The target is Struthiocalcin-2, from Palaeognathae.

Target sequence: RERAGCAKGWIPFDGRCYGFFPQELSWRRAEGFCQRLGARTHLASIHSEEEHQAIVSMLASSQPYSDSEEEAGEEVWIGLHRPLGRRNWEWSDGTKLDYGSWYRDVFLRRRACVALEDTTDFATWDVELCSDRKPFICEYRT

Starting binder sequence: GKALREFIKRVKADIKKYKRDVKEITNDFKNGEISLTEFIIELAEAPITLGEEVKADIKHFKKALQ

Folding the sequences together gives this model.
Amino acid sequence: RERAGCAKGWIPFDGRCYGFFPQELSWRRAEGFCQRLGARTHLASIHSEEEHQAIVSMLASSQPYSDSEEEAGEEVWIGLHRPLGRRNWEWSDGTKLDYGSWYRDVFLRRRACVALEDTTDFATWDVELCSDRKPFICEYRT
Amino acid sequence: GKALREFIKRVKADIKKYKRDVKEITNDFKNGEISLTEFIIELAEAPITLGEEVKADIKHFKKALQ
């Protein structure tokens, strides 16, 4: 890697690069998509308010204006999930869970994957059904 | 205004997710992925999950009015 920058179309933050993908995929398929882009590429993990705000800013610039009166609430997958039969949240890239911005604080058994919520301008995370199809964010480290 | 519109949007999404829950629970049972006992339990849990989701929406709506 010759430069400190990110691939074309990706947003840099603190040694990481983030890309938004509007394709609607299940959580598992979105993670697989990210991994096929590169060996160290996963659904995004978030470890600070500053990183979270960088991602929110990226999403704001990635949402085209629509003349439609109602845009369906469109959550965006991030890499947080609960492996089958477990209660512990884990980032798919293996990093520590050391930050959170939860929409709700209750355990919901069938909601084992996590997305950013458009109804709070992506400022909160909520638990979602992993089979739901959503756009997603990939991340790699430089 | 905006707070009420976002609350209604959120509740509509919760109901859509509830309908998907019931469909997936039913398919899991039909495909032999869960037992009859698990099917009954999960089907009873689906409306409880909807209730918890709506409670969070109400909490956020009330906070937005402050």

Nothing here was measured: every structure and every effect on binding is a computed prediction.

## Mutant 1: A13→K

A13→K, in the binder's first helix, is predicted to improve binding. Alanine has no steady contact with the target, whereas lysine lies against target E75 and forms salt bridges with E75, E117 and D118. Nearby, binder K17 gives up its own bridge to E75. The likely benefit is that a long, positive side chain reaches an acidic cluster that alanine cannot. This mutant becomes the running best.

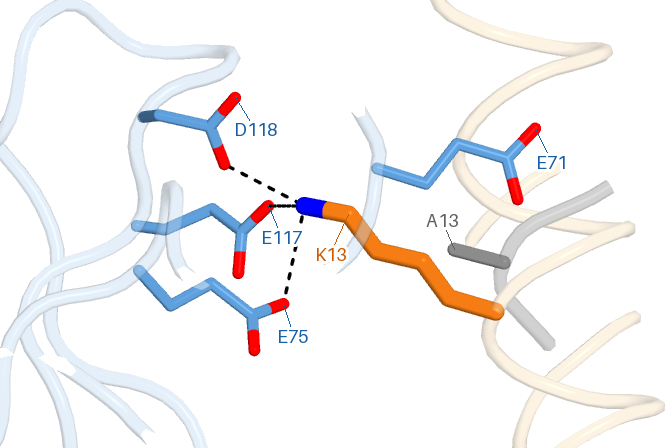
A13→K with target E71, E75, E117 and D118, showing the old side chain in gray, the new one in orange and target residues in blue. Here and below, any dashes link polar atoms that lie close in one sampled model; the text follows the consensus of the predictions, so the two can differ.

## Mutant 2: E52→K

With E52→K in the second helix, the design ranks far higher. The side chain's contact shifts from target L108 to V106, and elsewhere binder K17 gains a salt bridge with target D126. The new lysine forms no salt bridge itself, so its contacts do not readily explain so large an effect. The charge reversal may suit a site with many acidic residues. The mutation is carried forward.

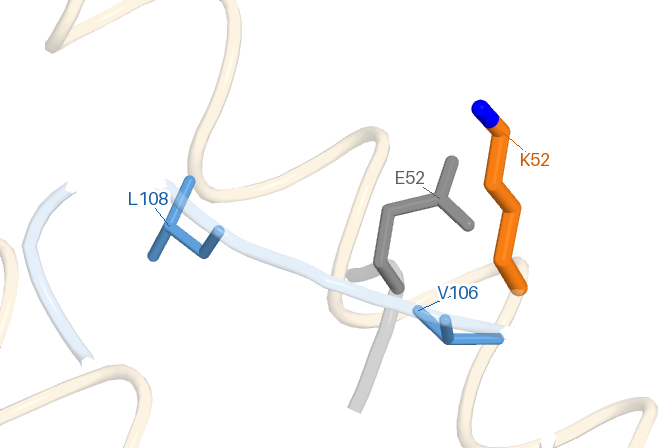
E52→K with target V106 and L108.

## Mutant 3: D21→L

D21→L, in the first helix, is computed to be favorable. Aspartate touches target L108 and pairs with R111. Leucine gives up that salt bridge but rests against both L108 and L129, while binder D28 picks up R111. A nonpolar side chain probably fits better beside these target leucines, especially when another acid can serve the arginine. L21 joins K13 and K52 in the running best.

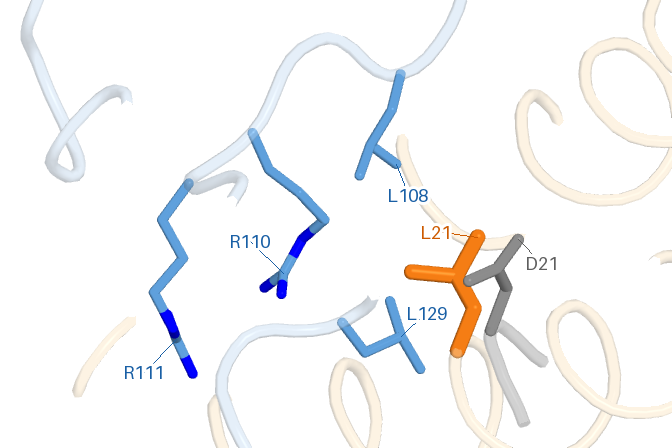
D21→L with target L108, R110, R111 and L129.

## Mutant 4: E42→W

The second-helix mutation E42→W leaves predicted binding about the same. Glutamate lies against target R110 and forms a salt bridge with it. Tryptophan keeps the packing, loses the bridge and reaches target L84. The added nonpolar contact may simply offset the lost charge pair. The running best keeps E42.

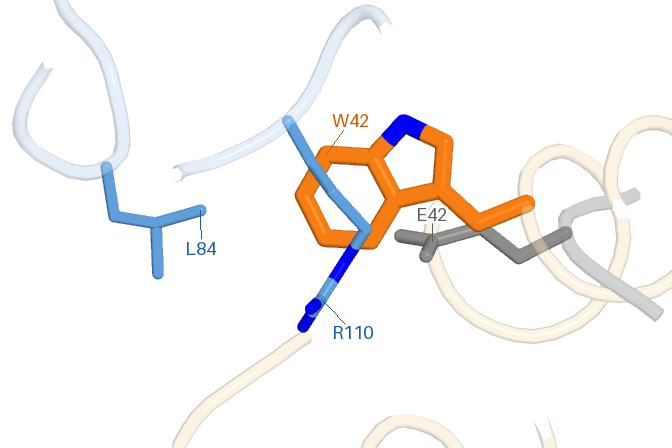
E42→W with target L84 and R110.

## Mutant 5: K17→E

K17→E, in the first helix, is predicted to impair binding severely. In the running best, lysine donates a hydrogen bond to the backbone of target V127 and lies along L129. The mutant cannot be placed reliably on the target, so its contacts are unknown. Glutamate cannot donate that bond, and repulsion from target D126 and E128 is plausible. K17 stays.

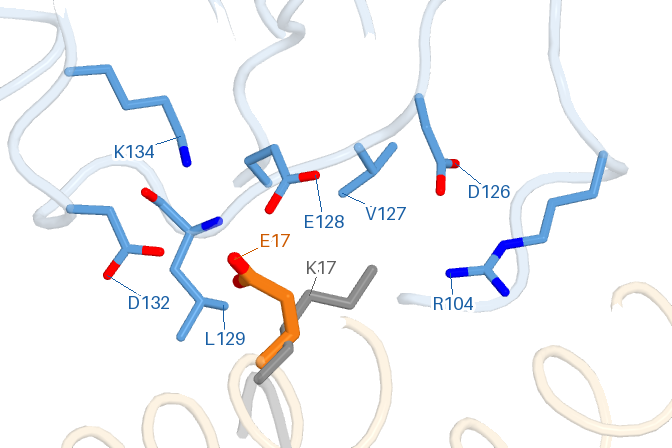
K17→E, overlaid on the running best's pose, with target R104, D126, V127, E128, L129, D132 and K134.

## Mutant 6: H60→F

Near the end of the second helix, H60→F is computed to be roughly neutral. Histidine sits against target Y103 and hydrogen-bonds to its backbone. Phenylalanine cannot make that bond, but it stays on Y103 and also meets T120, which may compensate. The mutation is not kept.

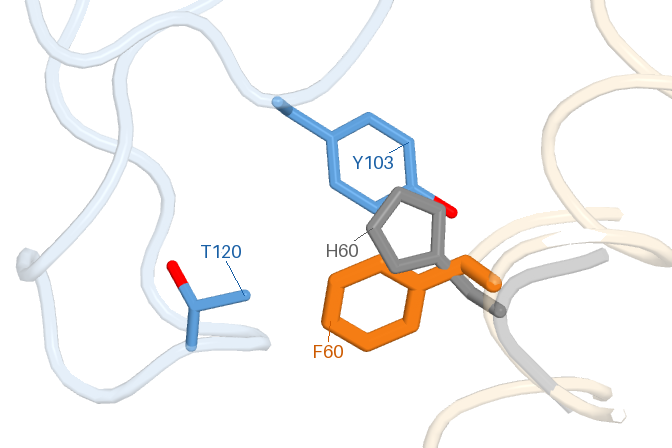
H60→F with target Y103 and T120.

## Mutant 7: K17→G

The K17→G mutant ranks far lower than the running best. Glycine only grazes target R111, and both the hydrogen bond to V127 and the contact with L129 disappear. Since no negative charge is introduced here, repulsion alone cannot account for both results at this position. The lysine's own contacts probably matter, and glycine may also loosen the first helix. Lysine is retained.

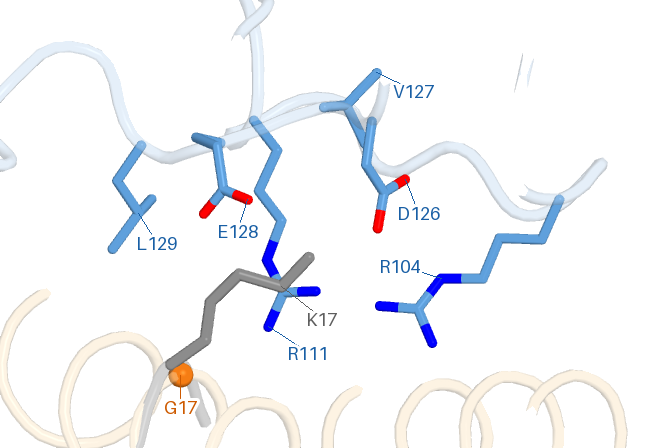
K17→G with target R104, R111, D126, V127, E128 and L129.

## Mutant 8: D28→T

D28→T, late in the first helix, makes little difference to predicted binding. Aspartate's salt bridges with target R110 and R111 give way to a hydrogen bond from threonine to R110, and binder E24 also loses its bridge to R110. A neutral polar group appears sufficient here. The running best is unchanged.

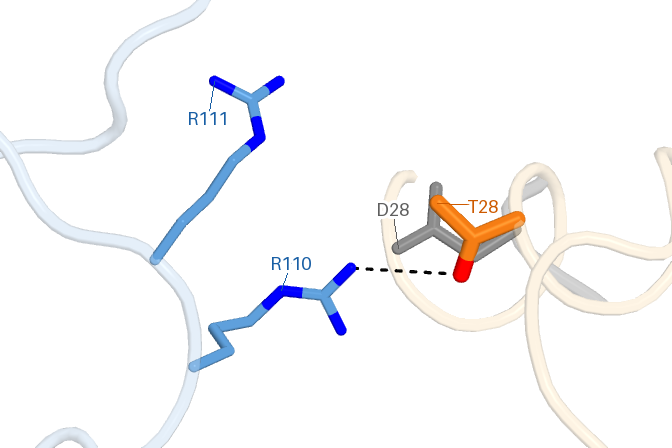
D28→T with target R110 and R111.

## Mutant 9: R20→A

With R20→A in the first helix, the design ranks about level with the running best. Arginine lies against target D132 and pairs with its charge, while alanine just brushes L129. The lost bridge seems to contribute little, as is common when water can readily solvate both partners. The mutation is set aside.

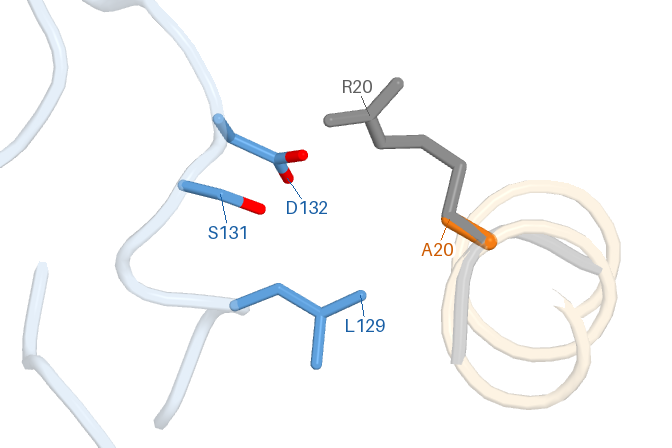
R20→A with target L129, S131 and D132.

## Mutant 10: L21→Q

The L21→Q mutant is predicted to bind more weakly. Glutamine keeps leucine's contact with target L129 but loses L108. Further along the first helix, the bridges from binder E24 to target R110 and from binder D28 to target R111 also go. Both aspartate and glutamine rank below leucine here, which suggests a preference for a hydrophobic side chain. L21 stays.

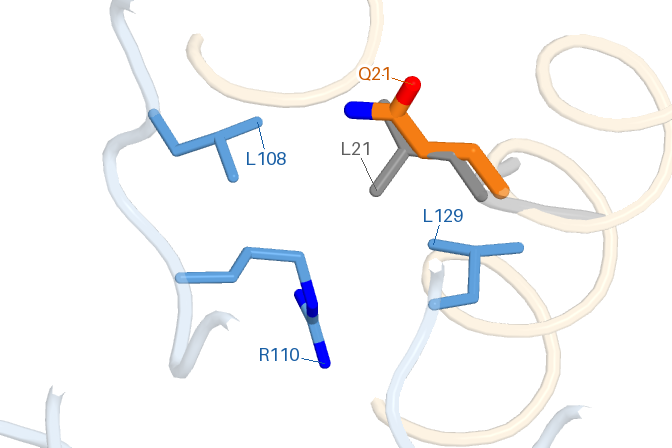
L21→Q with target L108, R110 and L129.

## Mutant 11: H60→S

H60→S has no clear effect on predicted binding. Serine still touches target Y103 but lacks histidine's hydrogen bond to the backbone. Because a large aromatic residue and a small polar one both do without that bond, it is probably dispensable. The running best keeps histidine.

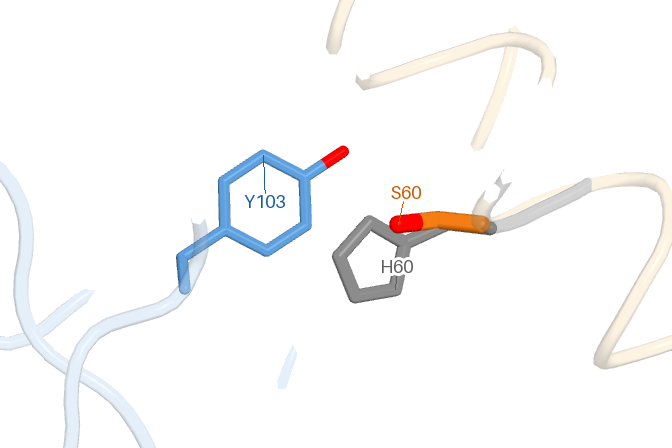
H60→S with target Y103.

## Mutant 12: K2→L

At the start of the first helix, K2→L is computed to be neither favorable nor unfavorable. Neither lysine nor leucine makes lasting contact with the target, which presumably explains why exchanging a charge for a nonpolar group matters so little. The mutation is not carried forward.

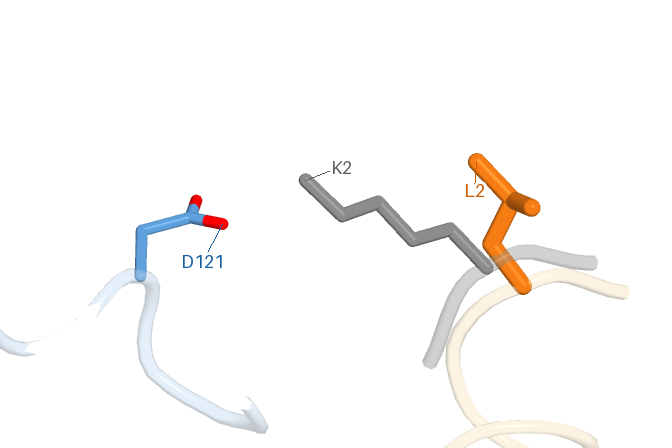
K2→L with target D121.

## Mutant 13: R20→N

R20→N leaves the ranking essentially where it was. The shorter, neutral asparagine loses the salt bridge with target D132 and makes only glancing contact with it and with L129. Together with the alanine mutant, this suggests that binder position 20 bears little of the load. R20 remains.

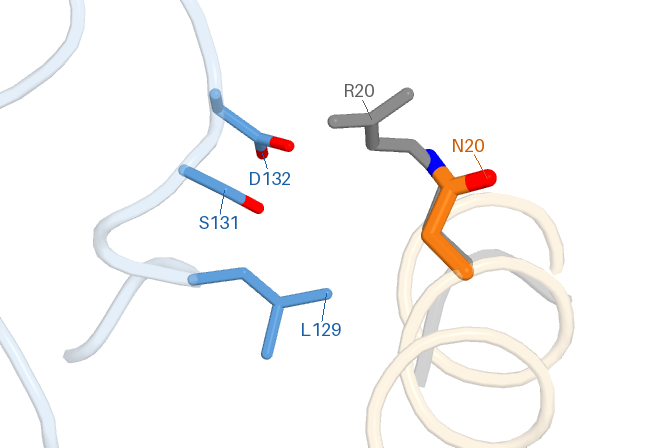
R20→N with target L129, S131 and D132.

## Mutant 14: E53→M

The second-helix mutant E53→M is predicted to bind about as tightly as the running best. Methionine loses the salt bridge with target R104 but preserves both the packing and the backbone hydrogen bond with that residue, and it trades contact with F107 for V106. Binder K17 meanwhile gains bridges to target D126 and E128. These gains and losses may balance, and E53 is kept.

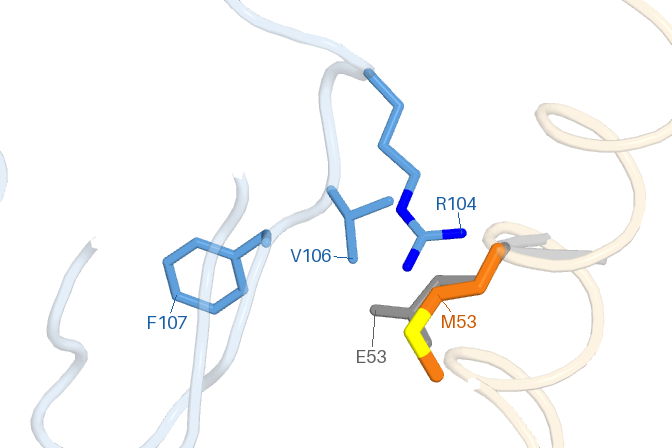
E53→M with target R104, V106 and F107.

## Mutant 15: E24→I

E24→I, in the first helix, is computed to be strongly unfavorable. Glutamate pairs with target R110 and R111, whereas isoleucine only rests against L129. Binder K17 also loses its hold on target V127 and L129. The cost likely combines the lost attraction to the arginines with this disturbance at K17. The running best retains E24.

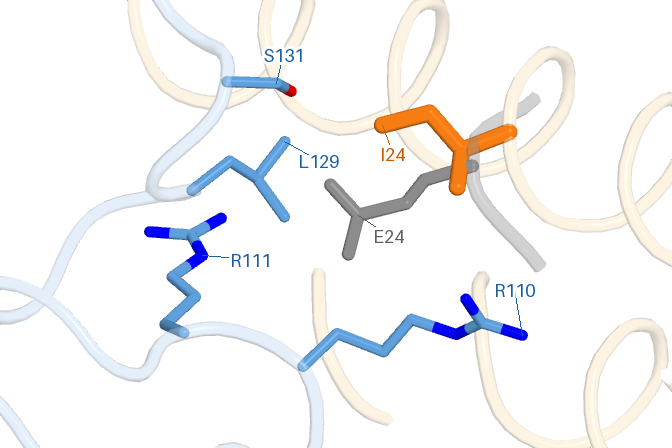
E24→I with target R110, R111, L129 and S131.

## Mutant 16: T49→Y

With T49→Y in the second helix, predicted binding hardly changes. Threonine touches target F107, while tyrosine spreads over V106, F107 and L108. Binder K52 and E53 both lose contact with F107, however, so the large ring may redistribute packing more than it adds to it. The mutation is not adopted.

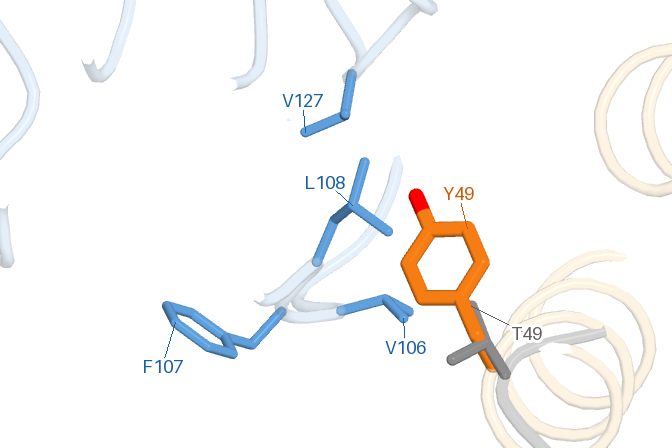
T49→Y with target V106, F107, L108 and V127.

## Mutant 17: D57→Y

The second-helix mutant D57→Y is predicted to bind much more weakly. Aspartate hydrogen-bonds to target Y103 and forms a salt bridge with R104. Tyrosine replaces both with simple packing against Y103, and binder A56 loses contact with target R104. A short acid seems well matched to this pair of hydrogen-bond donors, and a bulky ring may crowd them. D57 stays.

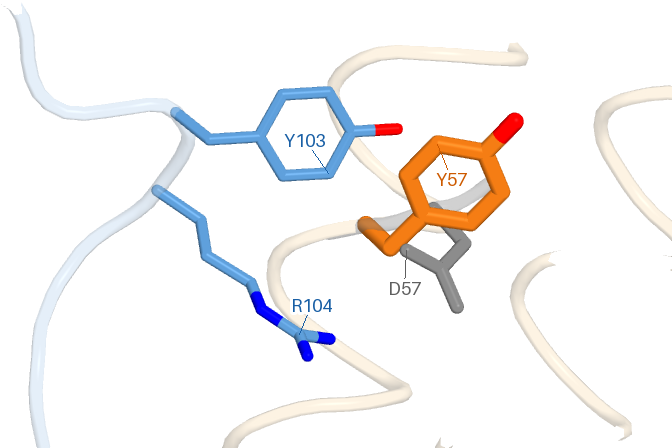
D57→Y with target Y103 and R104.

## Mutant 18: K9→M

K9→M, in the first helix, ranks about the same as the running best. Lysine touches target A72 and T119 and pairs with D118. Methionine keeps T119 and meets E71, without a salt bridge. Packing by a long side chain may be enough here. The running best keeps K9.

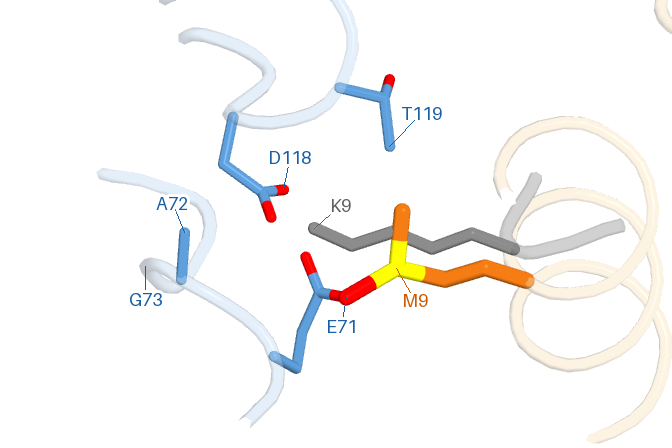
K9→M with target E71, A72, G73, D118 and T119.

## The overall best design

The best design is mutant 3, which carries A13→K, E52→K and D21→L. It ranks far higher than the starting binder, and its interface is predicted with confidence.

Final binder sequence: GKALREFIKRVKKDIKKYKRLVKEITNDFKNGEISLTEFIIELAEAPITLGKEVKADIKHFKKALQ

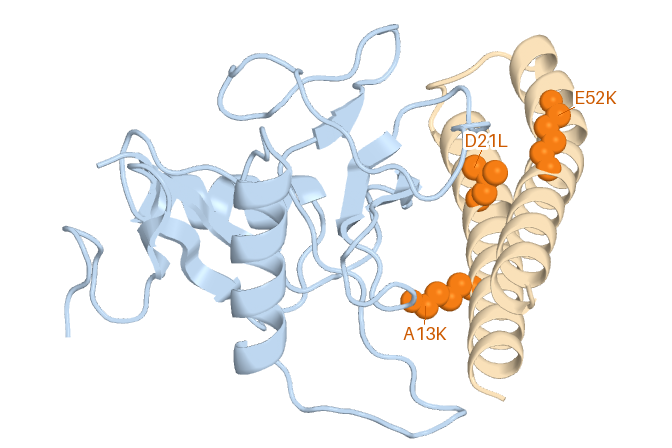
The whole final complex, with the target in pale blue, the binder in pale orange and the side chains changed by A13→K, D21→L and E52→K as orange spheres.

## What the target wants from a binder

The predictions favor a first helix whose chemistry changes along its length to match the target. Binder K13 supplies a positive charge for target E75 and D118, and binder K17 reaches the V127 backbone and L129. Position 21 then calls for a hydrophobic side chain against target L108 and L129, and position 24 for an acid facing R110 and R111. On the second helix, the predictions favor aspartate at 57, engaging target Y103 and R104. They also strongly favor lysine over glutamate at 52, though the contacts leave the reason open.

The changes to avoid are glutamate or glycine at binder position 17, aspartate or glutamine at 21, isoleucine at 24 and tyrosine at 57. Binder positions 2, 9, 20, 28, 42, 49, 53 and 60 tolerate the single substitutions tried, and larger aromatic residues at 42, 49 and 60 bring no clear predicted gain. Several modelled salt bridges can be lost at little cost, so the predictions favor matching charge and polarity at the sensitive positions over adding contacts elsewhere.